Q: What is the target, and where does the antibody sit?

A: The target is a halobacterial output domain-containing protein from Natrialbaceae. The site is a largely helical, glutamate-rich stretch near its N terminus, with the adjoining loops. All structures and binding effects here are computed, not measured.

Q: The target sequence is: MAHANELPLVIAERIAEREDLTSIDLHPPLYESIDTDALESLLESSDGAVSVSFTYQGYTVHVDGTGSVRLSDPPTGEPQTKAEA

The starting antibody Fv is: VH: DVQLQESGPSLVKPSQTLSLTCSVTGDSDDSPRRSWIRKFPGNRLEYMGYVSYKGNTIYNPSLKSRISITRDTSKNQYYLDLNSVTTEDTATYYCANTLDGYWGQGTLVTVSA VL: DIVLTQSPATLSVTPGNSVSLSCRASQSVNILLHWYQQKSHESPRLLIKFASSLQSGIPSRFSGSGSGTDFTLSINSVETEDFGMYFCQQSFGKLLTFGGGTKLEIK

Folding the sequences together gives this model.
């Protein structure tokens, strides 16, 4: 489980592995998309009661009250079964 | 309850190709890189390489001309091929998701004439 | 390659005492330094991520600290099940590397 102050690295590392990048090379960095200090403060002060979801790098990022991070697939690809029109 | 399981031969002759399979069960997230790591006699760990979600690979330079890591997403499996083995390749081989800290139980492969 | 140097190579301790294990990186890895335990005949077990983040199910007597190049794994009041090998591992580079390990053994 990640502490809230390490959460930006947890999110970046998971996306970087999926995108085959390093977490340092992920652009734009997370703090340009969301207030990472506010996210960390919210989760720290909430004693596990809060879950957060937001979009970053085309993924929906889910952070639960324990600090676990999950990604939903990016919306940027065309579905294989959808019409091209 | 993610599980990784190595399978393949336990004995390989020098100059042959060592081929191992990693089967992944319970894993609903394909984001983590699929890694192979080996432990030599004497407890030294060596990261061998990975195949990513996108199918790209990174290999340890010491193995680059001999190693291939591939995946079959429909079977939730990935594979190690190590060509032209010598007795120095005797080790316990692990498949792993190092992002989340999930490792297989390991399989000892002995390279002997 | 990023080289991780662990010291001491072997650490003898009486159960109940506390110990610290060192890992030094050849270049900064920020906090992308992780700790594993490996007991005999077992697979490595992740203890600490990001220098200090204790993983789920790991006893609170384990803790980690450091950033950049100097890292420490501490075990407060060592228990008999803690004996075995300890490895640091970095994920800053595309190629992961492990330290050479510290063997924790009974004094």

Numbering is sequential along each chain. Antibody residues are marked heavy or light, and the rest are the target's. Each variant builds on the template, the best design so far. What does light F50→E do?

A: It comes out far behind in the prediction. The phenylalanine lies against target E6, L9, V10 and E13, and the variant has no reliable pose. Glutamate probably sacrifices hydrophobic packing and repels the two target acids.

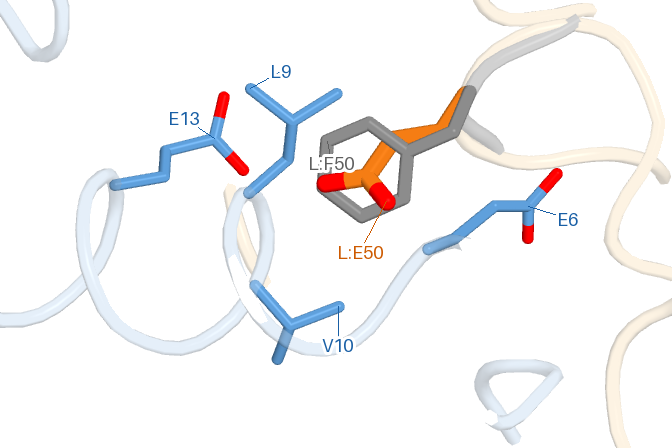
Light F50→E laid onto the template's pose, with the old side chain gray, the new orange, and target E6, L9, V10 and E13 blue. In every panel, a dashed line is a polar contact in that particular model; a bond that most other predictions lack is treated as absent in the text.

Q: And heavy S31→N?

A: Predicted binding is reduced. Serine hydrogen-bonds to and rests against target R18, whereas the larger asparagine only grazes R14. Heavy K54 also loses its packing against target E19.

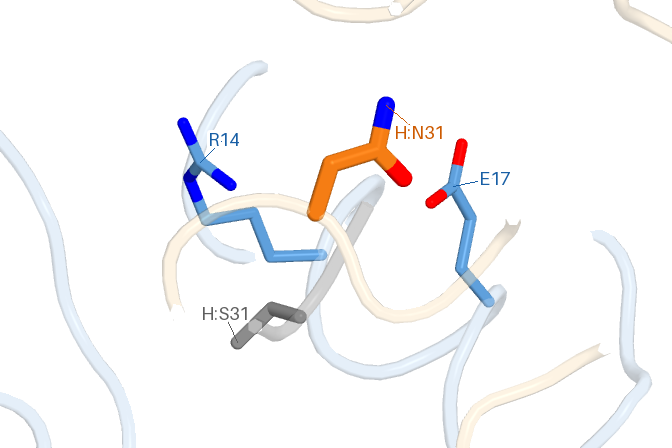
Heavy S31→N near target R14 and E17, with the template laid onto the new pose.

Q: What about heavy S52→I with light S53→D?

A: The predicted effect is strongly negative, and the antibody cannot be placed with confidence. Heavy S52 skims target E17 and D20, while light S53 hydrogen-bonds to E6. Aspartate may repel E6, but either substitution could be responsible.

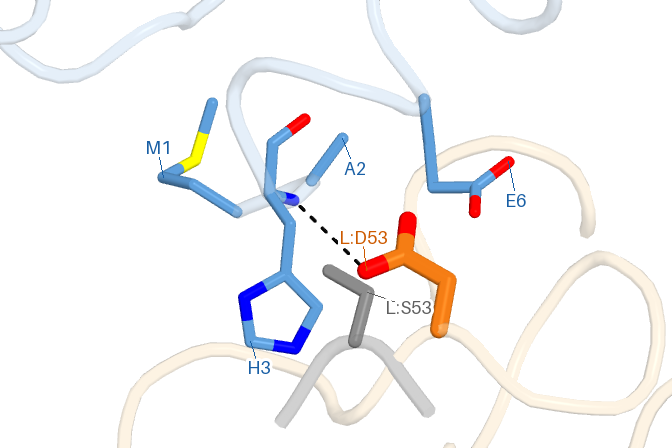
Light S53→D near target H3 and E6.

Q: How does heavy R33→S fare?

A: The modelled interface deteriorates. Serine still bonds to target E17 but lacks arginine's hydrogen bond to the L21 backbone, presumably being too short. The bond from light S91 to target E13 also disappears.

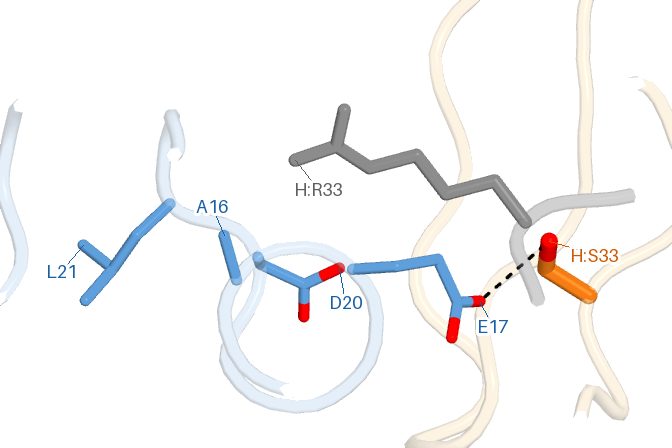
Heavy R33→S with target E17, D20 and L21.

Q: And light K49→R, in the framework?

A: It is predicted to boost binding and becomes the template. The salt bridge moves from target E13 to E6, and light S53 gains packing against E6, although light S91 loses its bond to E13. Engaging E6 may help in this particular setting.

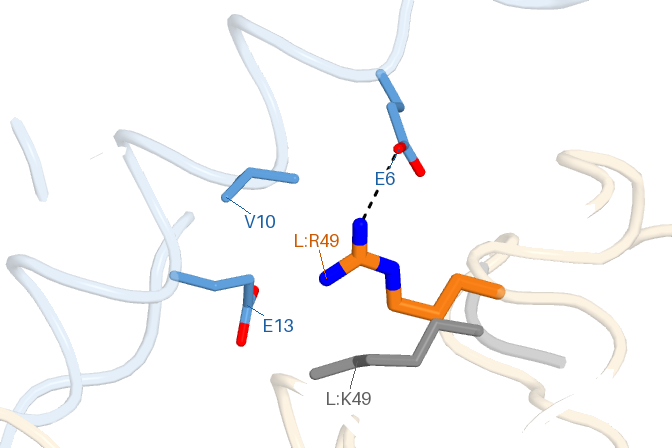
Light K49→R with target E6, V10 and E13.

Q: What happens with heavy D100→N?

A: Predicted binding is greatly reduced. Aspartate forms a salt bridge with target R14, which the similarly sized but neutral asparagine hardly contacts, suggesting that the charge matters. Hydrogen bonds from heavy R33 to target E17 and light S53 to target E6 go too.

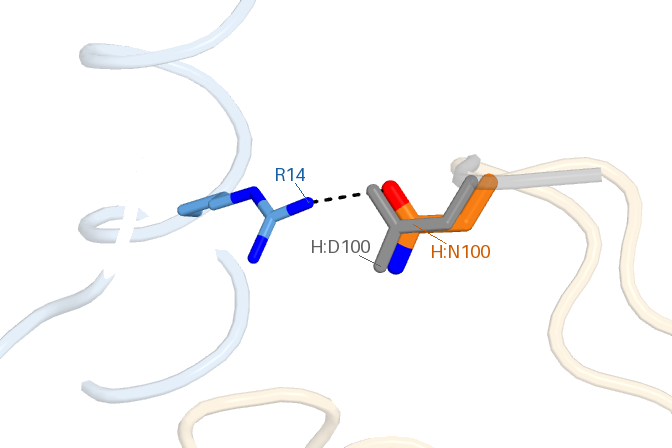
Heavy D100→N beside target R14.

Q: And heavy R33→K?

A: This variant comes out behind in the prediction. Lysine keeps the charge and the target E17 contacts but, like serine, misses the L21 backbone. Arginine's branched hydrogen-bonding tip seems to offer more than charge.

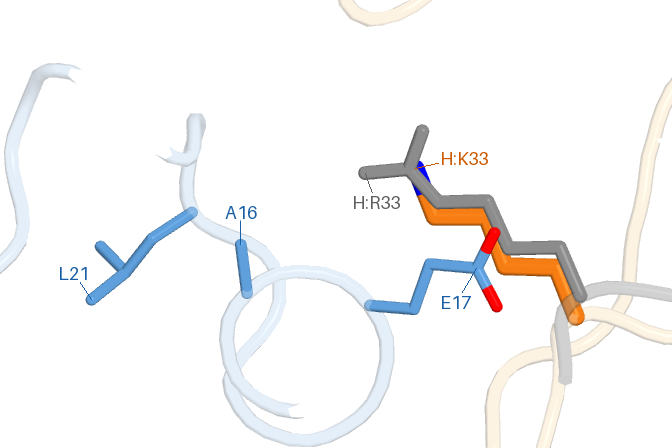
Heavy R33→K with target A16, E17 and L21.

Q: What of heavy R33→H with heavy L99→I?

A: The pair is predicted to diminish binding sharply, with no dependable pose. In the template, heavy R33 holds target E17 and L21, and heavy L99 nestles against E13, R14 and E17. Histidine's shorter reach or isoleucine's different branching could be the cause.

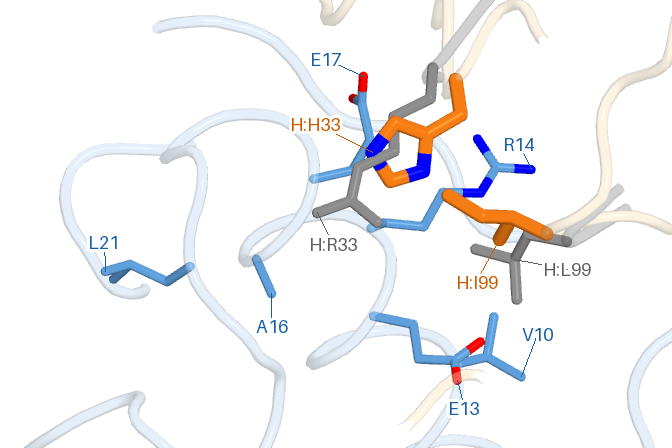
Heavy R33→H and L99→I with target E13, R14, E17 and L21.

Q: And heavy P32→Y, heavy S52→K and light S52→T together?

A: They fall far behind in the prediction, and the pose is uncertain. Heavy P32 brushes target R14 and E17, heavy S52 now hydrogen-bonds to D20, and light S52 has no stable contact. The bulkier heavy-chain residues may crowd the site.

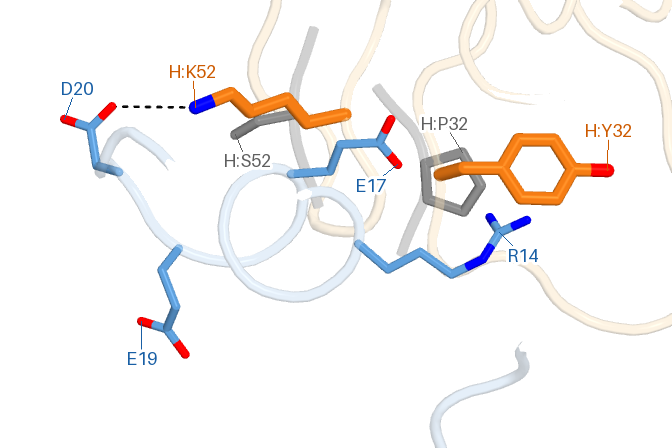
Heavy P32→Y and S52→K with target R14, E17, E19 and D20.

Q: What about heavy S31→G with light I31→V?

A: Predicted binding is improved, and both enter the template. Glycine gives up serine's packing and its hydrogen bond to target R18, while valine settles against L9, which isoleucine only grazes in the preceding template. These contacts do not reveal which substitution helps.

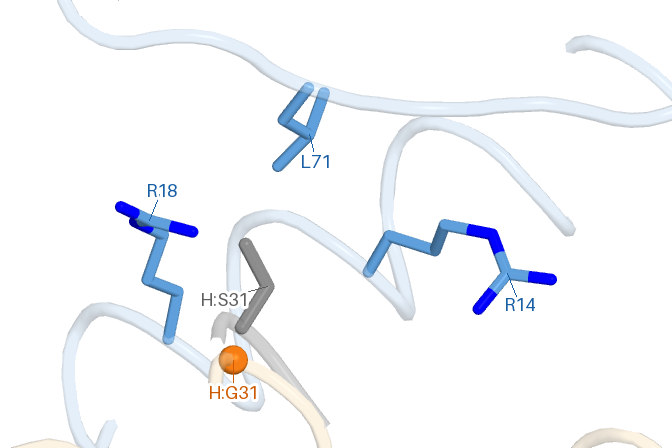
Heavy S31→G with target R14, R18 and L71.

Q: And the reversal, light R49→K?

A: Predicted binding is essentially unchanged, so the template keeps arginine. The salt bridge returns from target E6 to E13, and heavy D29 gains one with R14. In this background, either positive residue apparently serves.

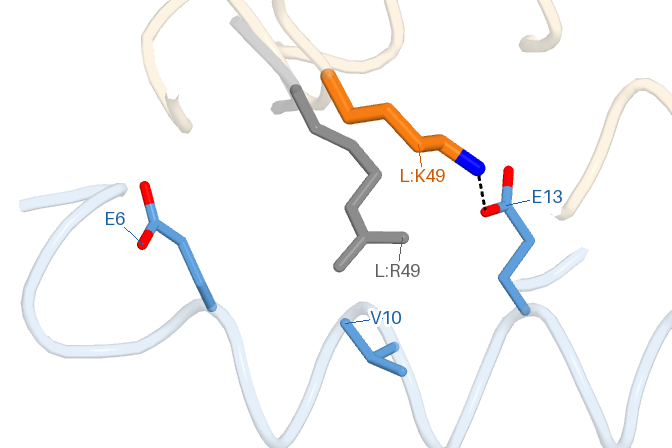
Light R49→K with target E6, V10 and E13.

Q: How do heavy R33→K, light S52→T and light S91→D fare?

A: Their predicted effect is negative. Lysine loses the hydrogen bonds to target E17 and L21, threonine loses serine's contact with H3, and aspartate puts a like charge near E13. Any of these could contribute.

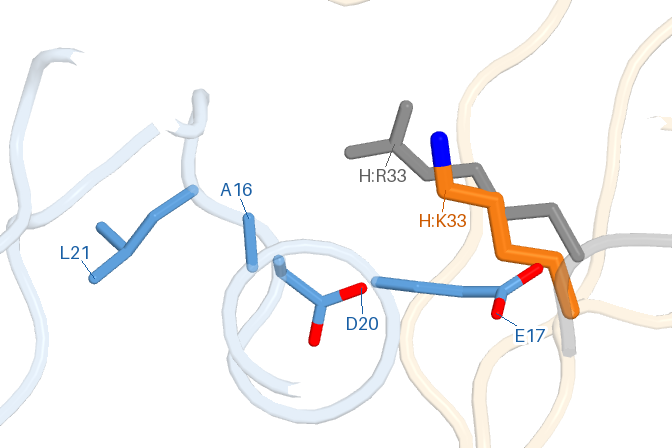
Heavy R33→K with target E17, D20 and L21.

Q: What does heavy S52→Y do?

A: The modelled interface deteriorates severely. Tyrosine keeps the hydrogen bond to target D20 and adds packing, and new salt bridges appear elsewhere. However, heavy R33 loses its bonds to target E17 and L21, and heavy Y53 its bond to R18. The ring probably displaces its neighbours.

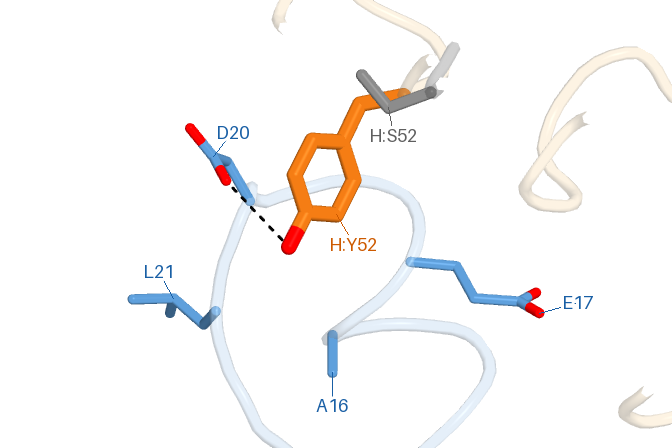
Heavy S52→Y with target E17, D20 and L21.

Q: And heavy L99→M with light L32→P and light F50→L?

A: Predicted binding drops steeply. Methionine preserves the contacts of heavy L99, and light position 32 remains marginal. Light L50 keeps target L9 but loses V10 and E13, and the salt bridge from light R49 to E6 breaks. Losing the aromatic ring is a plausible cause, though not isolated here.

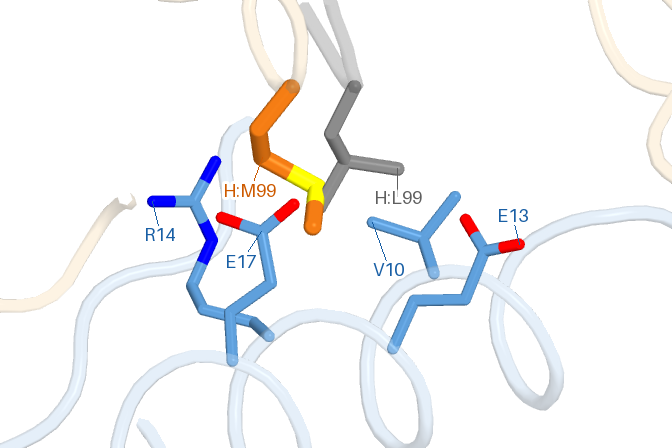
Heavy L99→M with target E13, R14 and E17.

Q: What about heavy P32→V, heavy I58→L and light F92→S?

A: This variant comes out ahead in the prediction and becomes the template. The new residues make little or no contact, and the packing of light F92 against target I24 is lost, as are hydrogen bonds from heavy S52 and Y53. But heavy D29 and D30 gain salt bridges to target R14 and R18 respectively, and heavy G31 bonds to R18, backbone to backbone. Removing proline may let that loop resettle, though no single substitution can be credited.

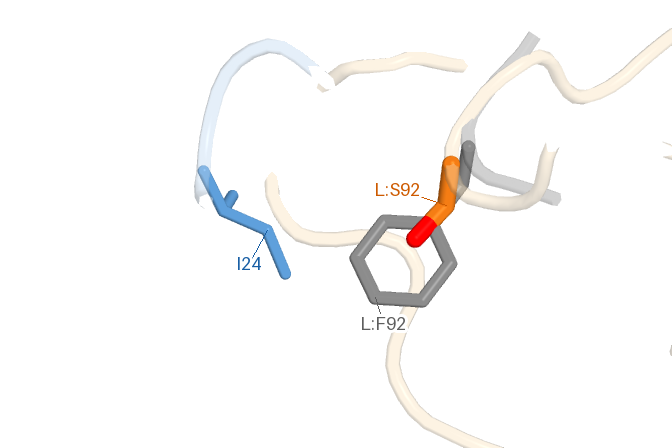
Light F92→S beside target I24.

Q: And heavy Y50→R?

A: It is predicted to diminish binding greatly. A salt bridge to target D20 replaces tyrosine's hydrogen bond and packing there. Meanwhile, heavy D30 and G31 lose their bonds to target R18, and heavy R33 its backbone bond to E17. The new charge pair seems not to repay that disruption.

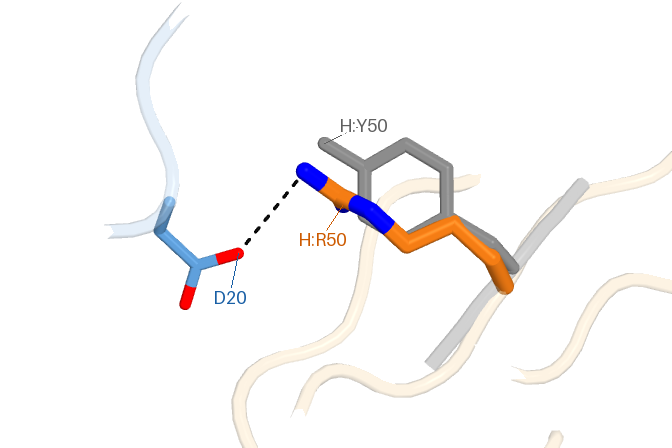
Heavy Y50→R beside target D20.

Q: What of heavy D29→S, light L32→P and light S53→I?

A: They come out behind in the prediction. Serine forfeits the salt bridges to target R14 and R18, proline loses faint contacts with E13 and S23, and isoleucine touches E6 without hydrogen-bonding to it. The pose also shifts, further obscuring the cause.

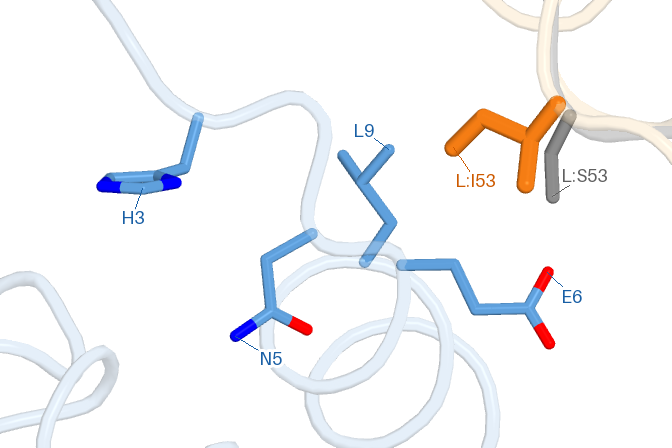
Light S53→I with target H3, N5, E6 and L9.

Q: Which design is best overall?

A: The one carrying heavy S31→G, P32→V and I58→L with light I31→V, K49→R and F92→S. It comes out far ahead of the start in the prediction, with a confidently modelled interface.

Its sequence is: VH: DVQLQESGPSLVKPSQTLSLTCSVTGDSDDGVRRSWIRKFPGNRLEYMGYVSYKGNTLYNPSLKSRISITRDTSKNQYYLDLNSVTTEDTATYYCANTLDGYWGQGTLVTVSA VL: DIVLTQSPATLSVTPGNSVSLSCRASQSVNVLLHWYQQKSHESPRLLIRFASSLQSGIPSRFSGSGSGTDFTLSINSVETEDFGMYFCQQSSGKLLTFGGGTKLEIK

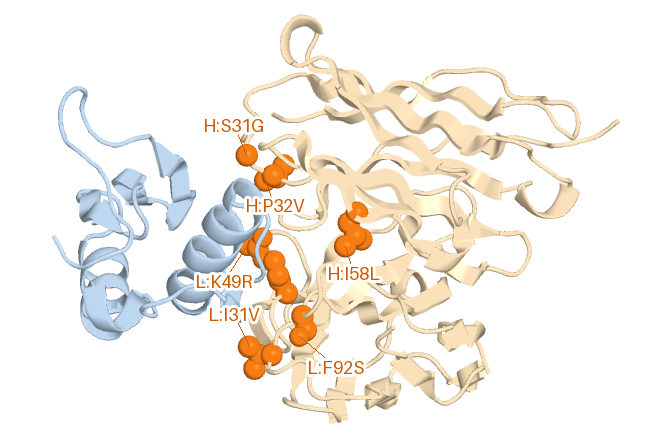
The final complex, with the target pale blue, the antibody pale orange and substituted side chains as orange spheres.

Q: So what does this target want from a binder?

A: The predictions favor matching its charges patch by patch: acids at heavy 29, 30 and 100 for target R14 and R18, lysine at heavy 54 for E19, and arginine or lysine at light 49 for E6 or E13. They favor hydrophobic cover along the helix from light F50, light V31 and heavy L99, and a hydrogen-bonding light S53 beside target E6. At the target's loop, they prefer arginine at heavy 33 to reach the L21 backbone, with heavy Y50, a small heavy S52, heavy N56 and light K94 around D20.

They disfavor acids facing target E6 or E13, bulk at heavy 52, a neutral amide at heavy 100, and new contacts that cost the hydrogen bonds to target E17 and L21.